# Side-chain requirements for a minibinder against a Haloferacales acetyltransferase

A protein surface that mixes carboxylates with exposed hydrophobic side chains poses a chemical problem: a partner must cover the nonpolar groups without leaving charges or hydrogen-bonding groups unsatisfied. A putative acetyltransferase from Haloferacales presents such a surface, here to a 70-residue minibinder. All structures and binding outcomes described below are computed rather than measured.

The target sequence, possibly one domain of the protein, is: MEIHEPESAAQVRAGRELTVRAWAEGYGDILSTEALSTIEEVMLDQDFEQELAEFTGTGIDNRAFVAVADDEPADSPAVVGWVTLLWDAEWTNEFVGEDEAELRACYVDPDHQGTGVGAALVETALSHVPEGCERLVLETFEAYDGGREFYEAKGFEQRGTGEIVVVGEQNPSVIYERDC

The starting binder is: RKKRYRPRRPFNPRGDGAPSLAVLVRRLAAIILVAPESVRRQAEEILADIEDYTPEELNEYSVELRRFLL

Predicted starting complex, target first:
């Protein structure tokens, strides 16, 4: 398994596709089927060449990475992980301080969960937090036990609560932090 | 005066031009449904002042805002 910035529109598309699958698997008891269908439409209705250009030129205030698996002798290894990191106060959530970076997205393909991909994505994000940021912070659904257990095992501690609104559906959230 | 959203990089045409205004409005409206508060607020402001933007600018904003989705 290798982790690097996206190198093609196909890798960006695969990152968005696995995100849709991870949401359906992890959030099916939190979000309605309608909300999950809307997520799929939003994530996949885009020009991925343009999205690639935004990710590969943006080391100023964000980074994105894909995890690519070598789980078969195929010529086209699969994208199995997606992680994004933000640190500009204008773009981060309001709970993110000026000396903090946000882990905005961290998703693993359901078929590769529990294989170390998520841990490798978090370590990659931590290693790319810009100098001057003291902490990495994130928000996740309060009801998403698997995600909360994962982040706690990676040394994140809960520092507060909030709310996530998706397609008008309001759900409680928890905010985690980890020193860098 | 409230700061308007500006792309962080110059417009970069890719040879095919921008999608239609109707497509761009639909894409920005879709971002409002799923984005974090800060991104949603910016998309709403762009839509409220849509006549102040070219189709090319709207396309760049919609793509740029997508990297901040949950």
């Amino acid at each position: 398994m290798e982790i690097h910035e996206p190198e093609s529109a196909a890798q960006v598309r695969a990152g968005r596709e696995l995100t849709v699958r991870a949401w359906a698997e992890g959030y099916g008891d939190i979000l309605s089927t309608e909300a999950l269908s809307t997520i799929e439409e939003v994530m996949l209705d885009q020009d991925f060449e343009q999205e690639l250009a935004e990710f590969t030129g943006t080391g100023i205030d964000n980074r994105a990475f894909v995890a690519v698996a070598d789980d078969e002798p195929a010529d086209s290894p699969a994208v199995v992980g997606w992680v994004t990191l933000l640190w500009d106060a204008e773009w981060t959530n309001e709970f993110v301080g000026e000396d903090e970076a946000e882990l905005r997205a961290c998703y693993v393909d359901p078929d590769h969960q529990g294989t170390g991909v998520g841990a490798a994505l978090v370590e990659t994000a931590l290693s790319h937090v810009p100098e001057g940021c003291e902490r990495l912070v994130l928000e996740t659904f309060e009801a998403y036990d698997g995600g909360r257990e994962f982040y706690e095992a990676k040394g994140f501690e809960q520092r507060g609560t909030g709310e996530i609104v998706v397609v008008g559906e309001q759900n409680p959230s928890v905010i985690y932090e980890r020193d860098c | 005066r409230k700061k308007r959203y500006r792309p962080r990089r110059p417009f970069n045409p890719r040879g095919d031009g921008a999608p239609s205004l109707a497509v761009l409005v639909r894409r920005l409206a879709a971002i409002i449904l799923v984005a974090p508060e800060s991104v949603r607020r910016q998309a709403e402001e762009i839509l409220a002042d849509i006549e102040d933007y070219t189709p090319e600018e709207l396309n760049e904003y919609s793509v740029e805002l997508r990297r901040f989705l949950l």

In the starting model, the binder's first helix meets target Ile39, Val42 and Val167, and its second meets target Trp91. The third helix and tail contact a region that includes target Arg16, Trp23, Met43 and Glu54. Each candidate is made from, and compared with, the working design, meaning the best design up to that point.

## Leu33→Arg + Gln42→Leu + Asn59→Thr

These mutations are predicted to yield a looser binder and are discarded. Binder Leu33 makes a backbone hydrogen bond with target Val167, binder Gln42 rests on target Trp91, and binder Asn59 grazes target Gln50. The candidate has no reliable pose, and the loss cannot be assigned to any one mutation.

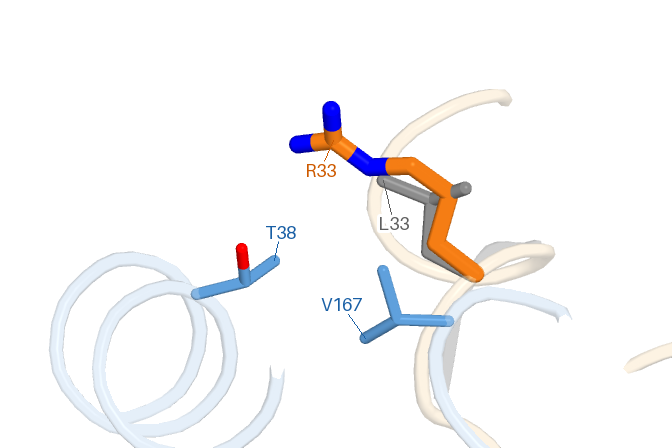
Leu33→Arg near target Thr38 and Val167, with the old side chain gray, the new one orange and target residues blue. Dashes in these pictures mark polar contacts in a single prediction; the discussion ignores those that don't recur across predictions.

## Val63→Ala + Arg67→Asp + Leu70→Gln

In the prediction, this combination hurts binding, so the starting design stays. Binder Val63 lies against target Gln50 and Glu51, binder Arg67 forms a salt bridge with target Glu54, and binder Leu70 covers target Trp23. The new pose is uncertain, but reduced nonpolar contact and an aspartate facing a glutamate are both plausible costs.

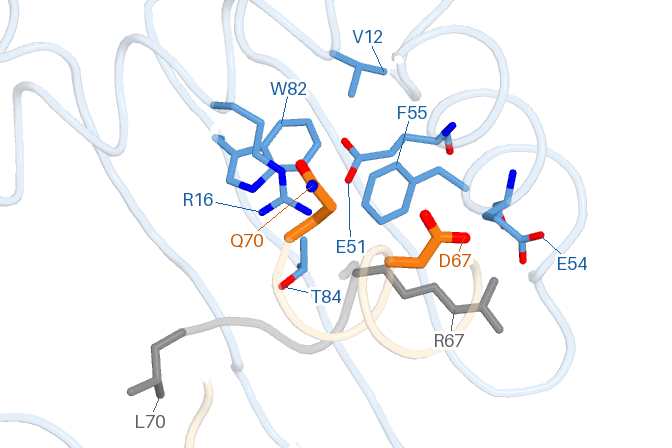
Arg67→Asp and Leu70→Gln, laid onto the earlier pose, near target Arg16, Glu51, Glu54 and Phe55.

## Val34→Phe

Val34→Phe is a predicted loss for binding and is dropped. The valine, in the binder's first helix, fits against target Ile39 and Val42. Phenylalanine is also hydrophobic, yet gives no dependable pose, suggesting that the ring is too large for this patch.

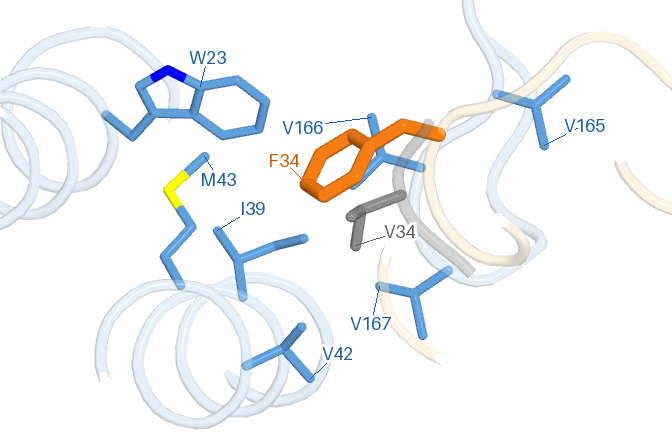
Val34→Phe among target Trp23, Ile39, Val42, Met43 and Val167.

## Leu33→Gln + Arg67→Ser + Leu70→Pro

This set is predicted to yield a tighter binder and becomes the working design. Binder Gln33 keeps the backbone bond to target Val167 and now also leans against that residue. Binder Ser67 gives up the salt bridge to target Glu54 but still touches Glu54 and Phe55, and hydrogen-bonds to target Asn62. Binder Pro70 remains on target Trp23, while the backbone of binder Leu69 gains a bond to target Arg16. The credit cannot be divided, but the salt bridge appears dispensable in this combination.

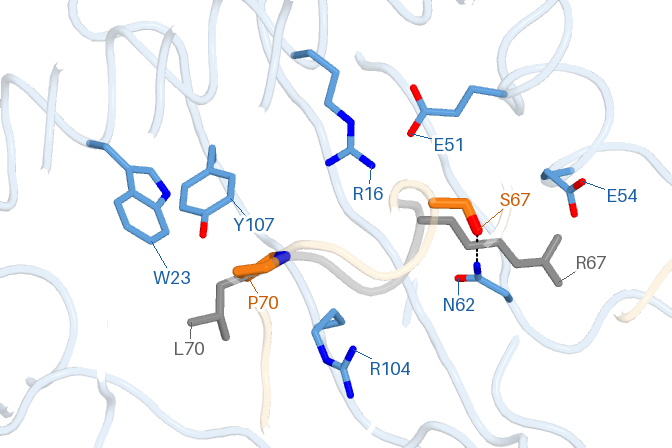
Arg67→Ser and Leu70→Pro near target Arg16, Trp23, Glu54 and Asn62.

## Arg14→Glu

This charge reversal neither helps nor hurts computed binding and is not retained. Neither side chain at this binder loop position makes a persistent contact with the target, which probably explains the tolerance.

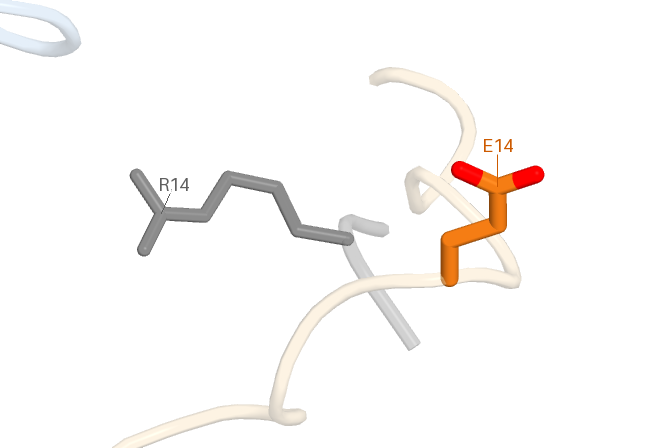
Arg14→Glu, with the old binder laid onto the new pose and no target residue close enough to draw.

## Glu64→Asp

Glu64→Asp is a modelled loss for binding and is set aside. Binder Glu64, in the third helix, lies against target Glu54 despite their like charges. Aspartate keeps the charge, shortens the side chain and is less favorable in helices. These differences may matter, but no trustworthy pose is available to distinguish them.

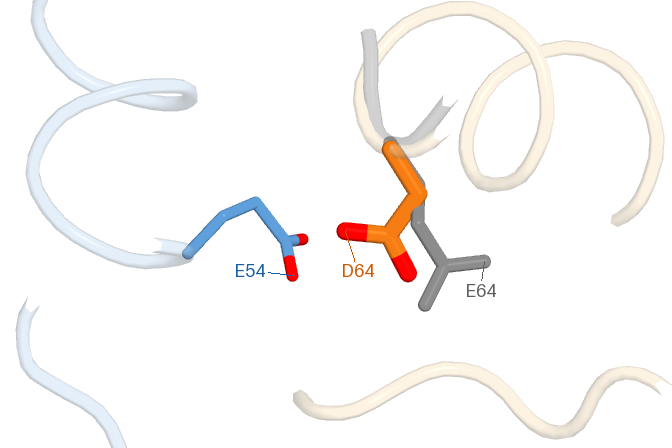
Glu64→Asp beside target Glu54.

## Glu60→Asn + Glu64→His + Pro70→Glu

Together these are expected to yield a far looser binder, and the working design is unchanged. They alter binder residues that hydrogen-bond to target Gln50 (Glu60), touch target Glu54 (Glu64) and cover target Trp23 (Pro70). Placing a carboxylate on a tryptophan face may be costly, although the pose is unresolved and the mutation is not isolated.

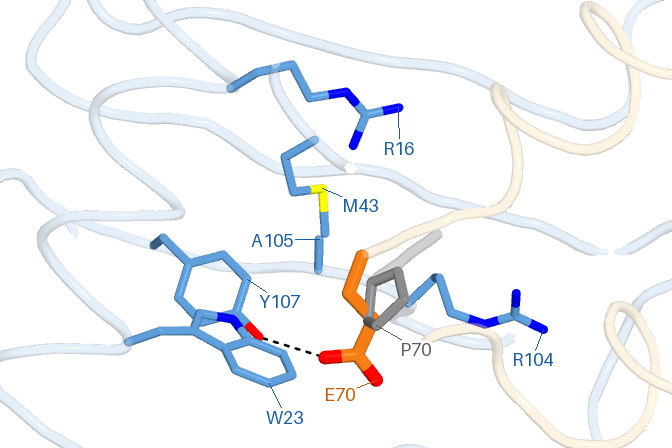
Pro70→Glu near target Arg16, Trp23, Met43, Arg104 and Tyr107.

## Ser38→Asn

Ser38→Asn helps predicted binding and is carried forward. Serine, in the binder's second helix, touches target Trp91 and hydrogen-bonds to its backbone. Asparagine keeps these interactions and also reaches the backbone of target Glu90 and Thr92. Its longer side chain, which both donates and accepts hydrogen bonds, seems well matched to this loop. Elsewhere, binder Arg27 and Asn59 gain bonds to the target Asp45 backbone and Gln50, respectively, and binder Ala30 meets target Val42, while binder Leu69 loses target Arg16 and Met43.

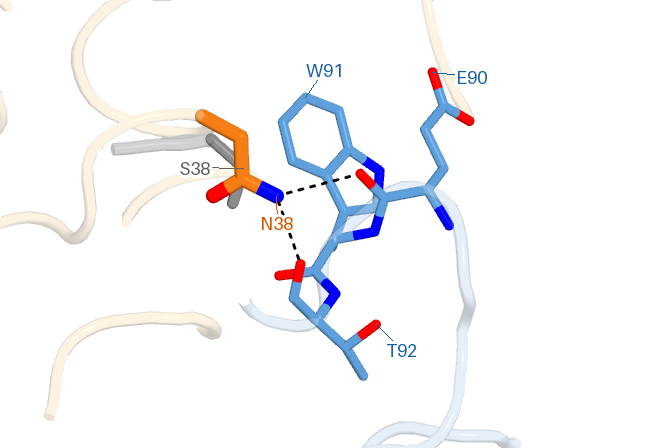
Ser38→Asn beside target Glu90, Trp91 and Thr92.

## Arg8→Tyr + Phe11→Ser + Asn38→Trp

This combination is a large predicted loss for binding and is discarded. Binder Arg8 only brushes target Thr58 and Gly59, whereas binder Phe11 rests on target Gln50. A bulky indole is unlikely to reproduce the bonds from binder Asn38 to the target loop, but without a credible pose, the loss of Phe11 also remains a possible cause.

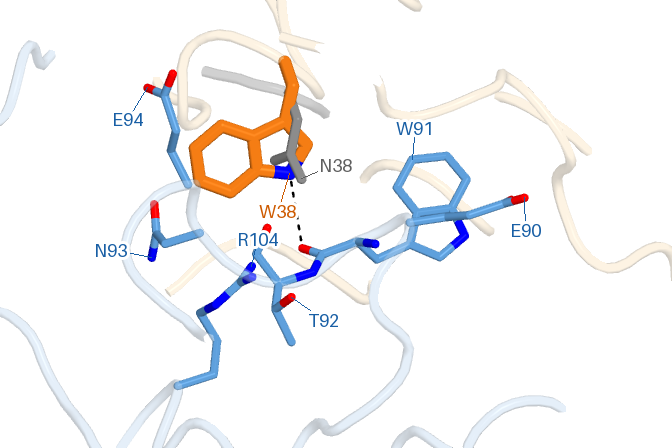
Asn38→Trp beside the target loop from Glu90 to Glu94 and target Arg104.

## Gln42→Arg + Arg66→Ala + Phe68→His

These mutations yield a binder predicted to be about equivalent to the working design, which stays. Binder Arg42 remains on target Trp91 and adds a salt bridge to target Glu90. Binder Ala66 keeps its backbone bond to target Arg16 but loses the arginine's bonds to the backbone of target Val42 and Met43. Binder His68 preserves the ring's contacts with target Asn62, Leu86 and Trp91, adding a hydrogen bond to Asn62. Gains and losses may cancel.

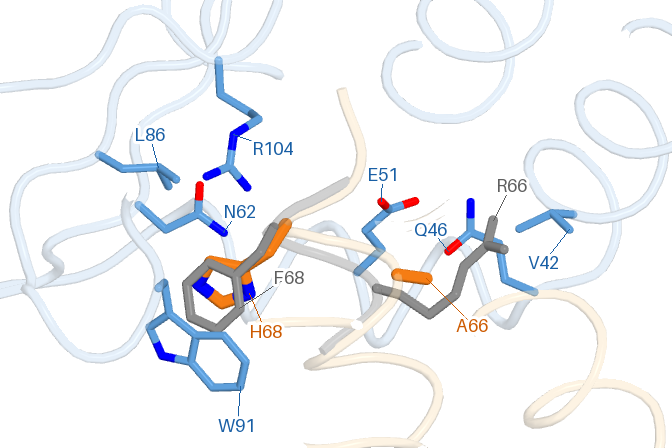
Arg66→Ala and Phe68→His near target Val42, Gln46, Asn62, Leu86 and Trp91.

## Ala30→Gly

In the model, Ala30→Gly helps binding, and it enters the working design. Removing the methyl group from the binder's first helix leaves only a glancing contact with target Val42, while binder Leu69 regains target Met43. The binder may settle slightly differently, but the contacts do not clearly explain the gain.

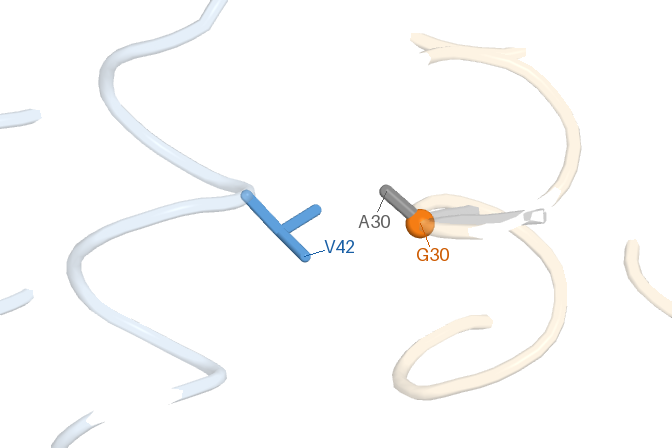
Ala30→Gly beside target Val42.

## Arg66→Ala

Alone, Arg66→Ala is predicted to be binding-neutral and is not adopted. Binder Arg66 forms a salt bridge with target Glu51 and bonds to the backbone of target Val42 and Met43, but sits near the like charge of target Arg16. Alanine removes both the attractions and the repulsion, which may balance. Binder Leu69 recovers its bond to target Arg16 and binder Pro70 reaches target Met43, while binder Arg27 loses a salt bridge to target Asp45.

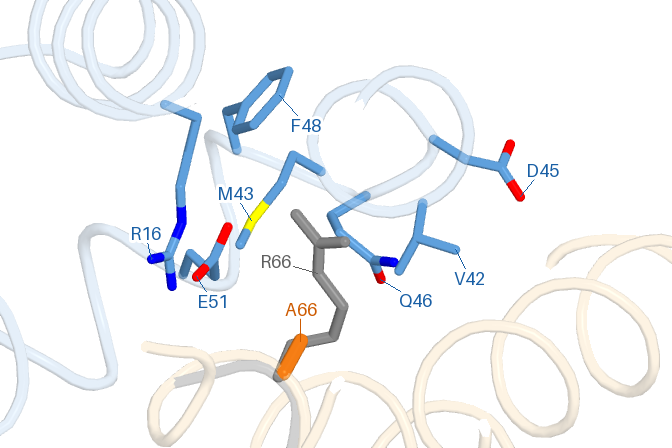
Arg66→Ala among target Arg16, Val42, Met43, Gln46 and Glu51.

## Ser67→Asp + Phe68→Tyr + Leu69→Phe

This set is predicted to yield a far looser binder and is dropped. It replaces binder residues that contact target Glu54 and Asn62 (Ser67), target Leu86 and Trp91 (Phe68), and target Met43 (Leu69). No reliable pose emerges. Charge repulsion from Asp67 and crowding by the enlarged side chains are both plausible causes.

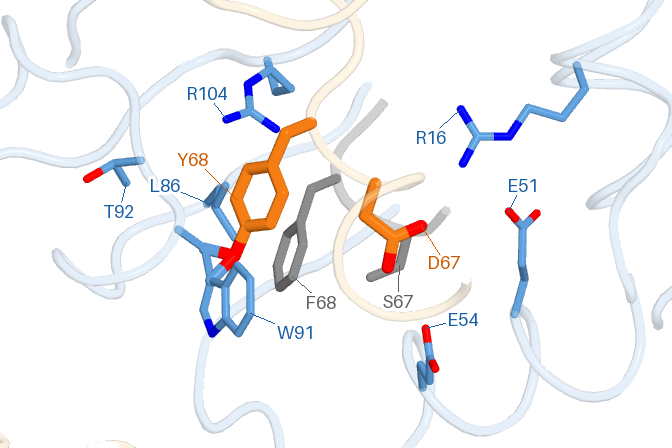
Phe68→Tyr and Ser67→Asp near target Glu51, Glu54, Leu86, Trp91 and Arg104.

## Arg6→Asn + Asn38→Glu + Phe68→Arg

These mutations greatly hurt predicted binding and are not kept. Binder Arg6 has no lasting target contact. Glutamate at binder position 38 cannot donate hydrogen bonds as asparagine does, and arginine at 68 would bring a charge to target Leu86 and Trp91, near Arg104. Either could be responsible, although the candidate's pose is undetermined.

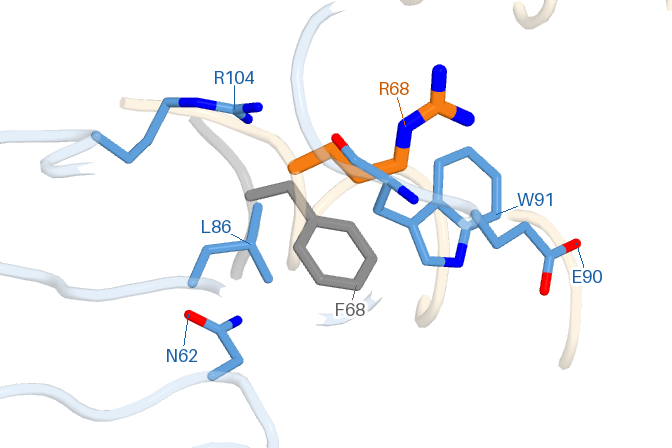
Phe68→Arg, laid onto the earlier pose, near target Asn62, Leu86, Trp91 and Arg104.

## Ile32→Ala + Gln42→Arg + Arg66→Ala

This combination is a predicted gain for binding and becomes the working design. Binder position 32 makes no steady target contact before or after. Binder Arg42 pairs with target Glu90 while lying on Trp91, and binder Ala66 touches target Gln46 and Glu51. Binder Leu69 gains target Arg16 and Gln46, and binder Pro70 gains target Met43. Since Arg66→Ala alone is neutral, the gain probably involves Arg42 or Ala32, but neither is tested alone.

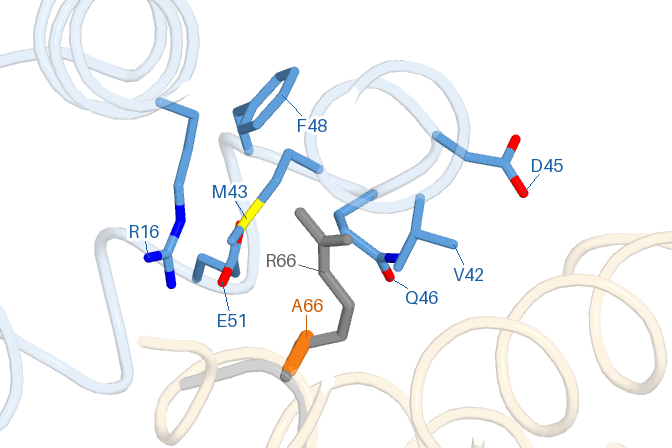
Arg66→Ala near target Arg16, Met43, Asp45, Gln46 and Glu51.

## The resulting design

The best design carries Ala30→Gly + Ile32→Ala + Leu33→Gln + Ser38→Asn + Gln42→Arg + Arg66→Ala + Arg67→Ser + Leu70→Pro. It is predicted to bind far better than the start, with a confidently modelled interface.

Its sequence is: RKKRYRPRRPFNPRGDGAPSLAVLVRRLAGIAQVAPENVRRRAEEILADIEDYTPEELNEYSVELASFLP

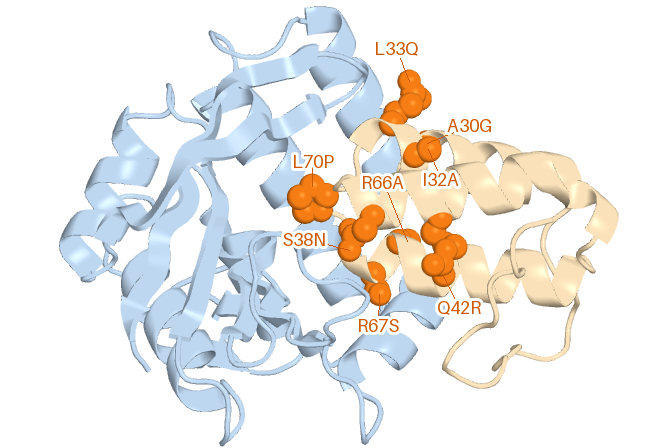
The final complex, with the target pale blue, the binder pale orange and side chains that differ from the start as orange spheres.

## What the target asks of a binder

At the target loop around Trp91, the predictions favor asparagine at binder position 38 to bond with the backbone. They accommodate arginine at 42, beside target Glu90, and a compact ring at 68, against target Leu86 and Trp91. Along the binder's first helix, they favor glycine at 30, a backbone bond from 33 to target Val167, and valine at 34 against target Ile39 and Val42.

At the C-terminal end, the best model has a small polar residue at binder position 67 bonding to target Asn62, and nonpolar residues at 69 and 70 covering target Met43 and Trp23. The backbone at 66 and 69 engages target Arg16, and alanine suffices at 66.

The predictions disfavor phenylalanine at binder position 34 and aspartate at 64. Less certainly, because the evidence comes from combined mutations, they disfavor tryptophan or glutamate at 38, aspartate at 67, tyrosine or arginine at 68, phenylalanine at 69, and glutamine or glutamate at 70.